# An antibody Fv against the POU-specific domain of POU5F2

A tyrosine sits in a short loop between two helices of the target, offering both an aromatic ring and a hydroxyl group. The target is the POU-specific domain of human POU domain, class 5, transcription factor 2, and the binder is an antibody Fv.

Target sequence: DISGILKELQQLAKELRQKRLSLGYSQADVGIAVGALFGKVLSQTTICRFEAQQLSVANMWKLRPLLKKWLKEVE

Starting design: VH: QVQLVQSGAEVKKPGSSVKVSCKASGYTSKVYAFSWVRQAPGQGLEYLGYIVPETGFTNYNDKFKGRVTITADKSTSTAYMELSSLRSEDTAVYYCARHNVLAIYNLELVWGQGTMVTVSS VL: DVVMTQSPLSLPVTLGQPASISCRSSQSLLRSNGNNVLYWFQQRPGQSPRRLIYKGSNRASGVPDRFSGSGSGTDFTLKISRVEAEDVGVYYCMQVSDGTFTFGQGTKLEIK

Co-folded model of the target and the binder:
Amino acid sequence: DISGILKELQQLAKELRQKRLSLGYSQADVGIAVGALFGKVLSQTTICRFEAQQLSVANMWKLRPLLKKWLKEVE
Amino acid sequence: QVQLVQSGAEVKKPGSSVKVSCKASGYTSKVYAFSWVRQAPGQGLEYLGYIVPETGFTNYNDKFKGRVTITADKSTSTAYMELSSLRSEDTAVYYCARHNVLAIYNLELVWGQGTMVTVSS
Amino acid sequence: DVVMTQSPLSLPVTLGQPASISCRSSQSLLRSNGNNVLYWFQQRPGQSPRRLIYKGSNRASGVPDRFSGSGSGTDFTLKISRVEAEDVGVYYCMQVSDGTFTFGQGTKLEIK
Repeated sequence: DISGILKELQQLAKELRQKRLSLGYSQADVGIAVGALFGKVLSQTTICRFEAQQLSVANMWKLRPLLKKWLKEVE
Repeated sequence: QVQLVQSGAEVKKPGSSVKVSCKASGYTSKVYAFSWVRQAPGQGLEYLGYIVPETGFTNYNDKFKGRVTITADKSTSTAYMELSSLRSEDTAVYYCARHNVLAIYNLELVWGQGTMVTVSS
Repeated sequence: DVVMTQSPLSLPVTLGQPASISCRSSQSLLRSNGNNVLYWFQQRPGQSPRRLIYKGSNRASGVPDRFSGSGSGTDFTLKISRVEAEDVGVYYCMQVSDGTFTFGQGTKLEIK
């Protein structure tokens, strides 16, 4: 269901930005934290584009599990 | 409440290898890492590397490149550190520490009791 | 590579008197949100390390208020307002980058 996927990704982008700002993390900080966990550093630009929903749906879906894990566990 | 129990003291000859275990008890739903740190007699703390059991990702201090191998068994909540080609200067207490990874401003660590490794002829 | 430098390395103190330990980082530990990624640990004789301070100035749970941390960027200080016998041990500052720990050399606090 593409419609459900798009809604989920939109919600995740909003949640990421809200949570990141509330905790004082820069977009680069999020990328570094994920890198320490997964060995795959996400650039500031990648996080920025995720939050603005300026990545392809396929790329956003790939990044989803990494960023959901961050959101769940950062505190 | 997480507790870390490390394997017992070891006496090794130069050139051999040692493998120290670190078993975590207690439940957590959060992703975590095991870090390994050593302390030679009368010396400070020295970082060796870490593993994230959930992903299998490891990172090593370049000083120990090629001699240290860190592994984990997720089913038993146990991490292992193996140091090869032992020398007398590797005599130290080896600690494991389990900690959260993603909250970089507030790492909460639980330390094992330490494992004395003595390297002598 | 980040280098963490402590001074003094040996600190004899009279019971009841203050103690001050300095830690300098070769790179700034200050993040854009105004927080520092800087920890202080205490290691009592024969024991594993214990976290005292995180973010440069926040006391960990269960740490007496006679311990305080201050500083920002590259220069940090741990203070003990009134040294007690139980404070004997080695104190370390530590930074974390990409999951990697870097410790200072340690400051051995002794009662004279």

All structures and outcomes here were computed, so statements about binding reflect predicted interface quality, untested by experiment. Binder residues carry H: or L: for the heavy or light chain, target residues have no prefix, and numbering is sequential along each chain.

At the start, CDR-H3 lay against that tyrosine, Tyr25, and reached the helices bearing Leu37 and Trp70. CDR-H2 covered Ala36 through Gly39, while CDR-L1 met Gly24 and Asp29. Each design was built on, and compared with, the best so far, called the reference.

## Around Tyr25 and Asp29

The first design had aspartate in place of H:Tyr32, which made no steady target contact, and glutamate in place of L:Asp98, which grazed Ile32. The pair was predicted to improve binding and became the reference. L:Glu98 rested against Ala28 and hydrogen-bonded through its backbone to Asp29, CDR-L1 gained bonds to the Leu21 and Gly24 backbones, and H:Asp32 stayed out of contact. Glutamate's longer reach may have helped, but neither replacement was tested alone.

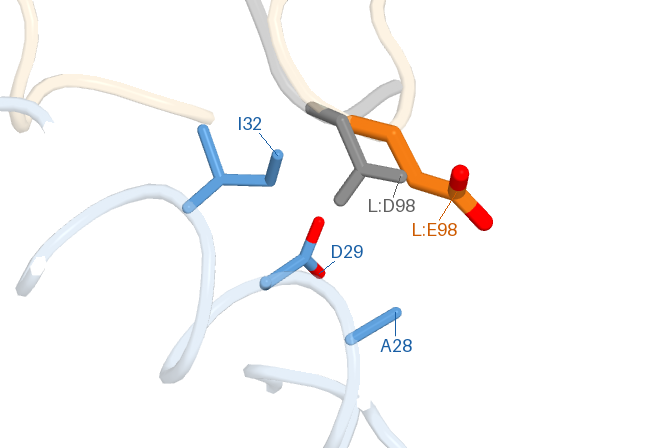
Glutamate (orange) in place of L:Asp98 (gray) near the target's Ala28, Asp29 and Ile32 (blue), with the old binder laid onto the new pose. Only one of the repeated predictions is pictured each time, with dashes for its possible hydrogen bonds; the text counts only contacts that most of the models share.

Next came leucine in place of H:Ile104, which lay against Tyr25. This was predicted to improve binding, and it was carried forward. Leucine kept the Tyr25 contact, while H:Leu102 gained Leu37 and L:Asn33 gained Ser22. Moving the side chain's branch one carbon outward may have let the loop settle more comfortably against the ring.

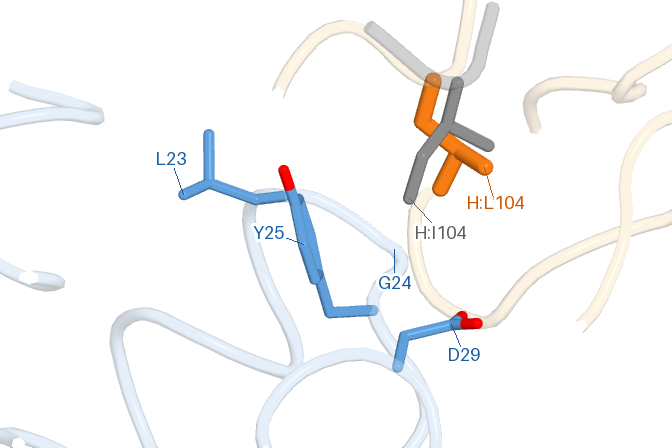
Leucine in place of H:Ile104, beside Leu23, Gly24, Tyr25 and Asp29.

Methionine in place of H:Leu104 changed the same partner of Tyr25 again. Predicted binding was about the same, so leucine stayed. Methionine also met the ring, and elsewhere a new salt bridge from H:Lys30 to Glu73 came with some lost hydrophobic packing. A flexible nonpolar side chain of similar size apparently served equally well.

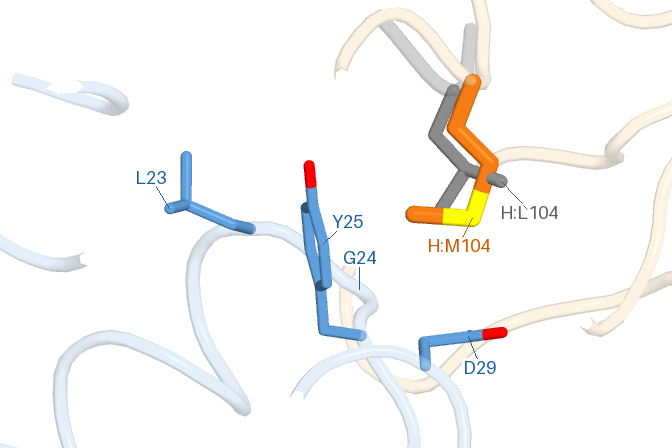
Methionine in place of H:Leu104, beside Leu23, Gly24, Tyr25 and Asp29.

Another design put leucine in place of H:Tyr105, which contacted Gly24 and hydrogen-bonded to its backbone. The replacement was predicted to improve binding and joined the reference. Yet leucine only brushed Leu23, and neighboring residues lost packing against Leu23 and Leu37. The contacts did not explain this gain.

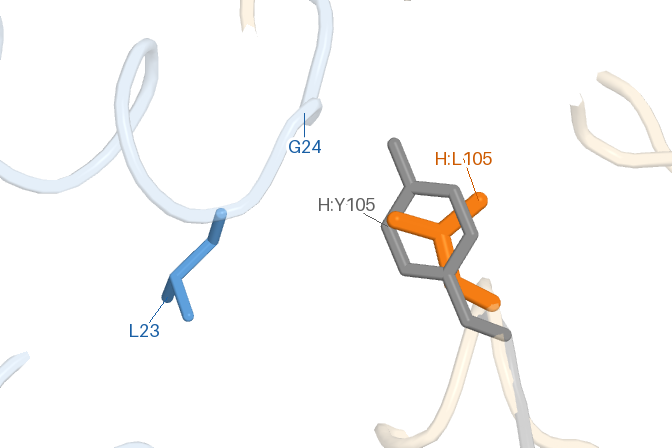
Leucine in place of H:Tyr105, near Leu23 and Gly24.

Three replacements then came together: phenylalanine in place of H:Ser29, isoleucine in place of H:Ala103 and phenylalanine in place of H:Leu105. Of the old residues, only H:Leu105 reached the target, lightly, at Leu23. The combination was predicted to impair binding and was dropped. H:Phe105 lay against Gly24, H:Ile103 grazed Tyr25 and H:Phe29 found no steady partner, while L:Asn33 lost its bond to the Ser22 backbone. Added bulk may have disturbed neighboring loops, though no single replacement could be blamed.

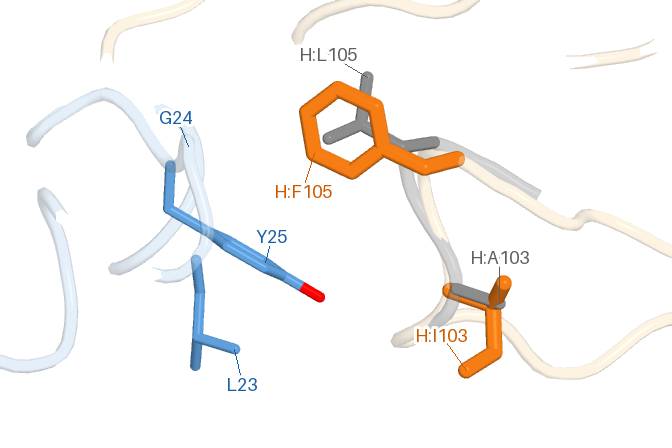
Phenylalanine in place of H:Leu105 and isoleucine in place of H:Ala103, near Leu23, Gly24 and Tyr25.

## The helix end at Ala36 and Leu37

The next design combined tryptophan in place of H:Thr55, threonine in place of H:Leu104 and isoleucine in place of L:Glu98. In the reference, H:Thr55 hydrogen-bonded to the Ala36 backbone and touched Leu37, H:Leu104 met Tyr25, and L:Glu98 lay against Ala28 and Ile32. These replacements were predicted to impair binding severely, and none was kept. Tryptophan bonded to the Leu37 backbone instead and reached Phe38, isoleucine spread across Tyr25, Asp29, Ile32 and Ala33, and threonine scarcely met Tyr25. Weaker packing on that ring was one possible cause, evidently not offset by new contacts elsewhere.

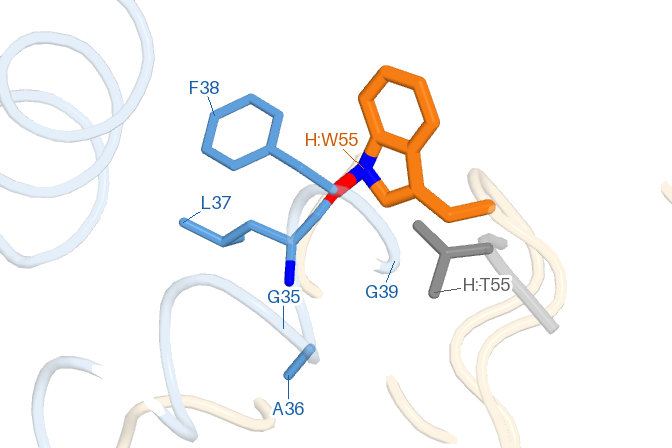
Tryptophan in place of H:Thr55, beside the stretch from Gly35 to Gly39.

Tryptophan in place of H:Phe57 was tried with tyrosine in place of H:Val101 and alanine in place of H:Leu104. The phenylalanine had covered Ile32, Gly35, Ala36, Gly39 and Val41, the valine Ala36, and the leucine Tyr25. Binding was predicted to be greatly impaired, and the reference stood. The binder could not be placed reliably, so no new contacts could be read. Crowding around Ala36 and lost cover over Tyr25 were both plausible but unproven.

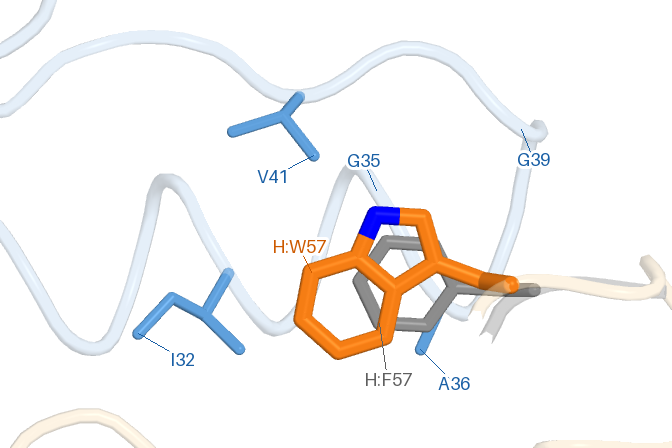
Tryptophan in place of H:Phe57, with Ile32, Gly35, Ala36, Gly39 and Val41.

## The backbone from Leu21 to Gly24 and the surface near Trp70

In CDR-L1, histidine went in place of L:Ser32, which touched Leu21 and hydrogen-bonded to its backbone. Predicted binding hardly moved, and serine was retained. Histidine still touched Leu21 but lacked the bond, and L:Asn33 lost its links to Leu23 and Gly24. The serine's hydrogen bond therefore seemed dispensable.

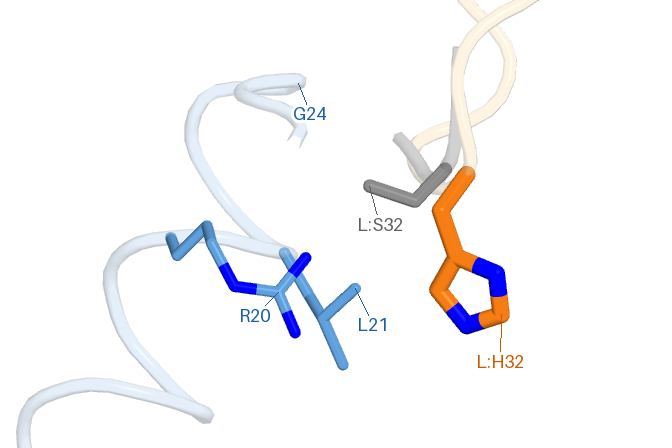
Histidine in place of L:Ser32, near Arg20, Leu21 and Gly24.

A further design had phenylalanine in place of H:Val52, methionine in place of H:Leu102 and tyrosine in place of L:Gly99. The valine and glycine had only grazed Ala36 and Ile32, respectively, whereas the leucine contacted Ala33, Glu73 and Val74 and bonded through its backbone to Tyr25. The set was predicted to impair binding sharply and was discarded. The binder shifted, with H:Phe52 against Ala36, H:Met102 bonding to Trp70, and L:Tyr99 bonding to the Ile32 and Ala33 backbones. H:Thr55 lost its bond to Ala36, and H:Phe57 lost packing there. Two new rings at formerly small positions may have pushed the binder aside.

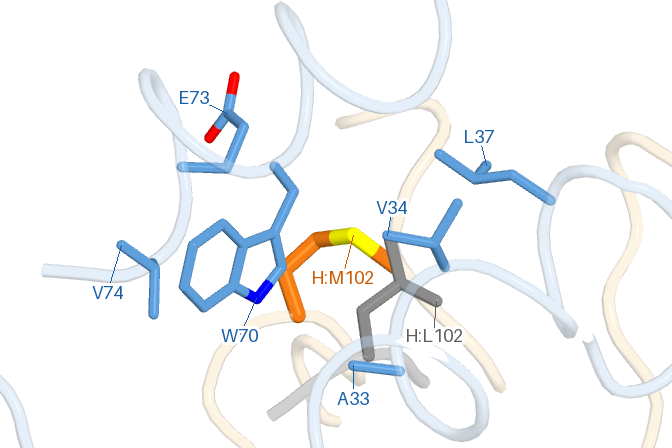
Methionine in place of H:Leu102 among Ala33, Val34, Leu37, Trp70, Glu73 and Val74, with the old binder laid onto the new pose.

Isoleucine in place of L:Ser32 again changed the residue bonded to the Leu21 backbone. It was predicted to impair binding, so serine remained. Isoleucine touched Leu21 without the bond, and L:Asn33 lost its links to Leu23 and Gly24. Because histidine had caused the same losses harmlessly, these did not explain the difference. Perhaps a nonpolar, beta-branched side chain suited this polar edge less well.

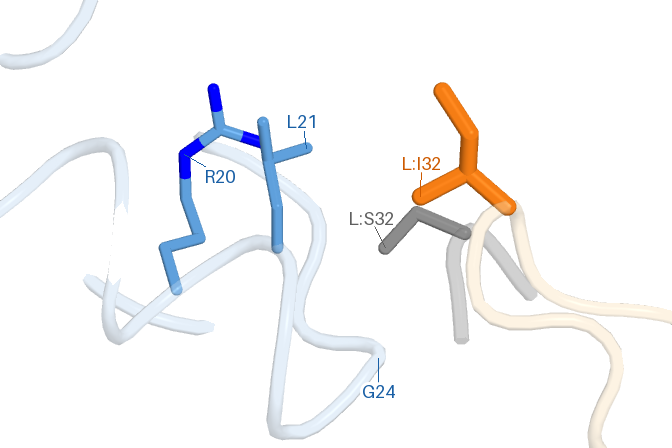
Isoleucine in place of L:Ser32, near Arg20, Leu21 and Gly24.

Next door, leucine went in place of L:Asn33, which hydrogen-bonded to the Ser22 and Leu23 backbones and lay against Ser22 and Gly24. This single replacement was predicted to impair binding greatly and was rejected. Leucine touched Leu21 and Ser22 but made neither bond, and L:Arg31 lost its bond to Gly24. Backbone carbonyls exposed at a helix end favor hydrogen-bond donors, which probably explained why a similarly sized hydrocarbon could not stand in for the amide.

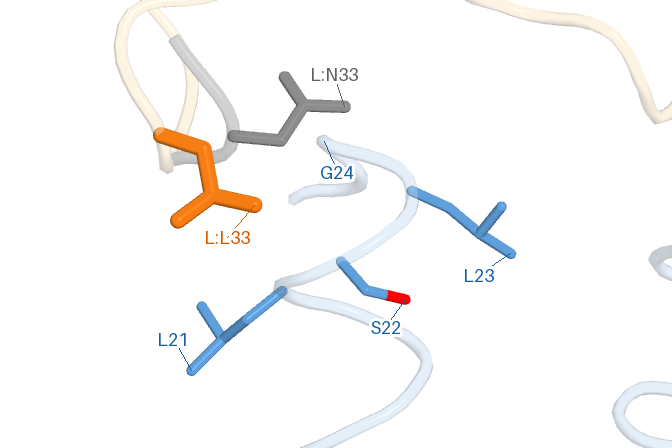
Leucine in place of L:Asn33, beside Leu21, Ser22, Leu23 and Gly24.

Leucine in place of H:Tyr50 was then paired with valine in place of H:Leu102. The tyrosine had skimmed Ile32, while H:Leu102 met Tyr25, Ala33, Glu73 and Val74. The prediction was a large impairment of binding, and neither was adopted. H:Leu50 had no steady contact. H:Val102 kept the backbone bond to Tyr25 and touched Leu37 and Val74, but not Ala33 or Glu73, and CDR-L1 lost bonds to Leu23 and Gly24. Valine may have been too short, or the tyrosine may have supported the surrounding loops.

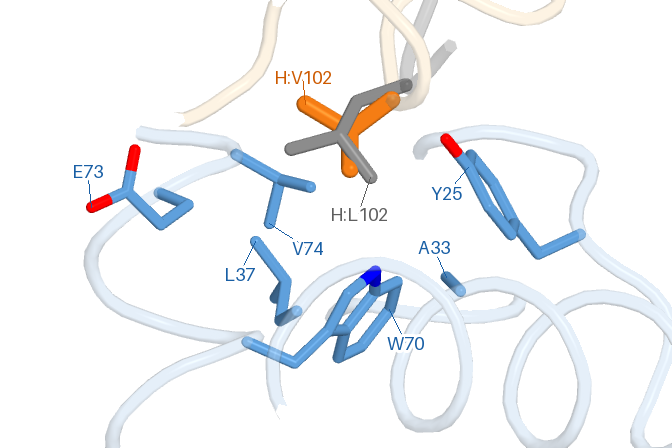
Valine in place of H:Leu102, among Tyr25, Ala33, Leu37, Trp70, Glu73 and Val74.

## The rim and center of the site

Serine in place of H:Lys30, serine in place of H:Ala103 and proline in place of H:Leu107 altered three residues without steady target contacts. Together they were predicted to improve binding slightly, making this design the reference. H:Ser30 brushed Leu37 and Lys69, H:Ser103 brushed Tyr25 and Glu73 through Glu75, and proline made no steady contact. H:Val101 and H:Leu102 gained Leu37, although the latter gave up Ala33 and Val74. Proline may have stiffened CDR-H3, but its contribution was not isolated.

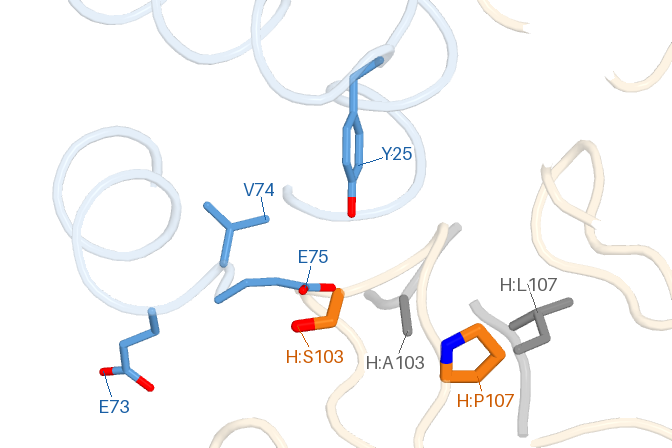
Serine in place of H:Ala103 and proline in place of H:Leu107, with Tyr25, Glu73, Val74 and Glu75.

Glutamine in place of L:Asn35 lengthened another residue with no steady target partner. It left predicted binding essentially unchanged and was not kept. Glutamine just reached Leu23, and L:Lys55 formed a salt bridge with Glu75. Such a bridge at the end of the target chain may have been too exposed to contribute much.

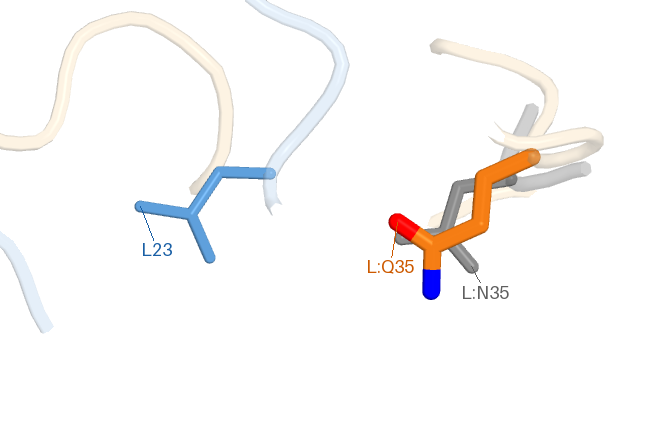
Glutamine in place of L:Asn35, near Leu23.

Methionine in place of H:Leu102 was now tried alone. By this stage the leucine lay against Leu37, Lys69 and Trp70, with backbone bonds to Tyr25 and Trp70. No real change in binding was predicted, and leucine stayed. Methionine preserved the packing and the Trp70 bond, added Glu73 and lost the Tyr25 bond. This tolerance suggested that the aromatic replacements had caused the earlier shifted design's setback, although the reference had since changed.

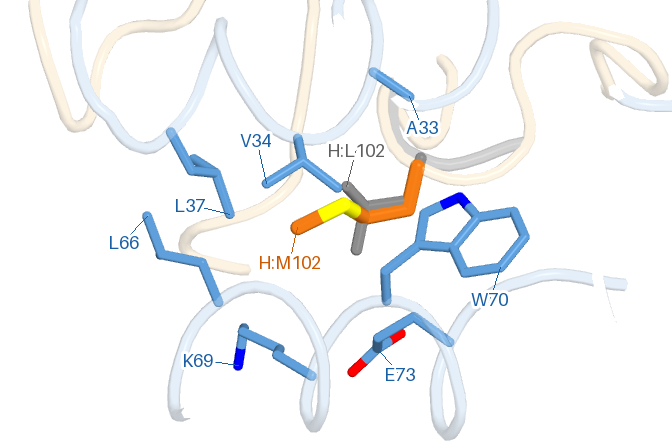
Methionine in place of H:Leu102, among Ala33, Leu37, Lys69, Trp70 and Glu73.

Leucine in place of L:Glu98 removed the charge from a residue that now only grazed Ile32. Predicted binding stayed level, so glutamate was retained. Leucine made fuller contact with Ile32, and H:Leu102 regained Ala33. Neither the charge nor the extra nonpolar contact appeared decisive here.

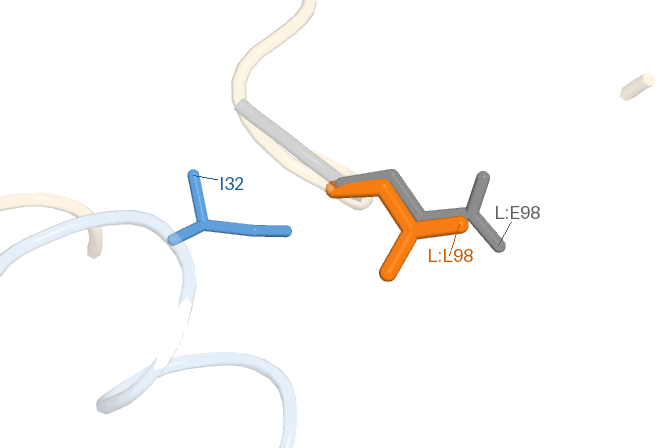
Leucine in place of L:Glu98, beside Ile32.

## The interface as a whole

The best design carried H:Ser30, H:Asp32, H:Ser103, H:Leu104, H:Leu105, H:Pro107 and L:Glu98. Together these were predicted to improve binding greatly over the start, with a confidently modelled interface.

Final design: VH: QVQLVQSGAEVKKPGSSVKVSCKASGYTSSVDAFSWVRQAPGQGLEYLGYIVPETGFTNYNDKFKGRVTITADKSTSTAYMELSSLRSEDTAVYYCARHNVLSLLNPELVWGQGTMVTVSS VL: DVVMTQSPLSLPVTLGQPASISCRSSQSLLRSNGNNVLYWFQQRPGQSPRRLIYKGSNRASGVPDRFSGSGSGTDFTLKISRVEAEDVGVYYCMQVSEGTFTFGQGTKLEIK

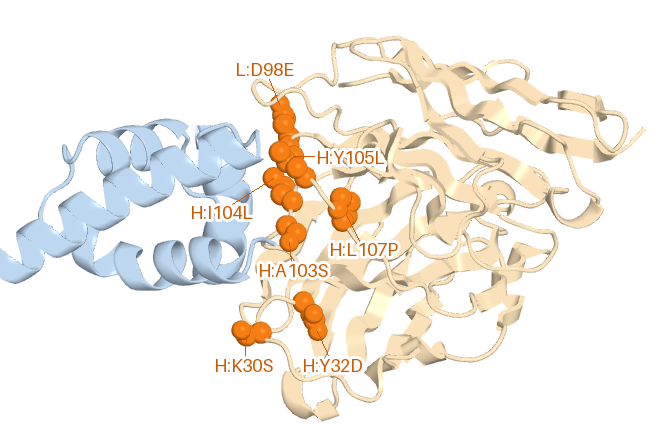
The final complex, with the target pale blue, the binder pale orange and side chains that differ from the start as orange spheres.

The predictions favored a CDR-H3 that met Tyr25 with backbone hydrogen bonds and medium-sized nonpolar side chains. H:Leu104 and H:Leu105 ended up against Tyr25 and Asp29, while H:Leu102 reached Leu37, Lys69 and Trp70. Methionine was tolerated in place of H:Leu102 or H:Leu104. Shorter residues there appeared only in designs with much poorer predicted binding, always alongside other replacements.

On one flank, the predictions favored polar partners for exposed backbone, most clearly the amide of L:Asn33 at Ser22 and Leu23. L:Arg31, never varied, bonded to Gly24 and paired with Asp29. On the other flank, H:Thr55 bonded to the Ala36 backbone, while H:Phe57 and H:Val101 supplied nonpolar cover nearby. The predictions argued against branched hydrocarbons in place of L:Ser32 or L:Asn33 and, less certainly because those replacements came in groups, against adding aromatic bulk around Ala36.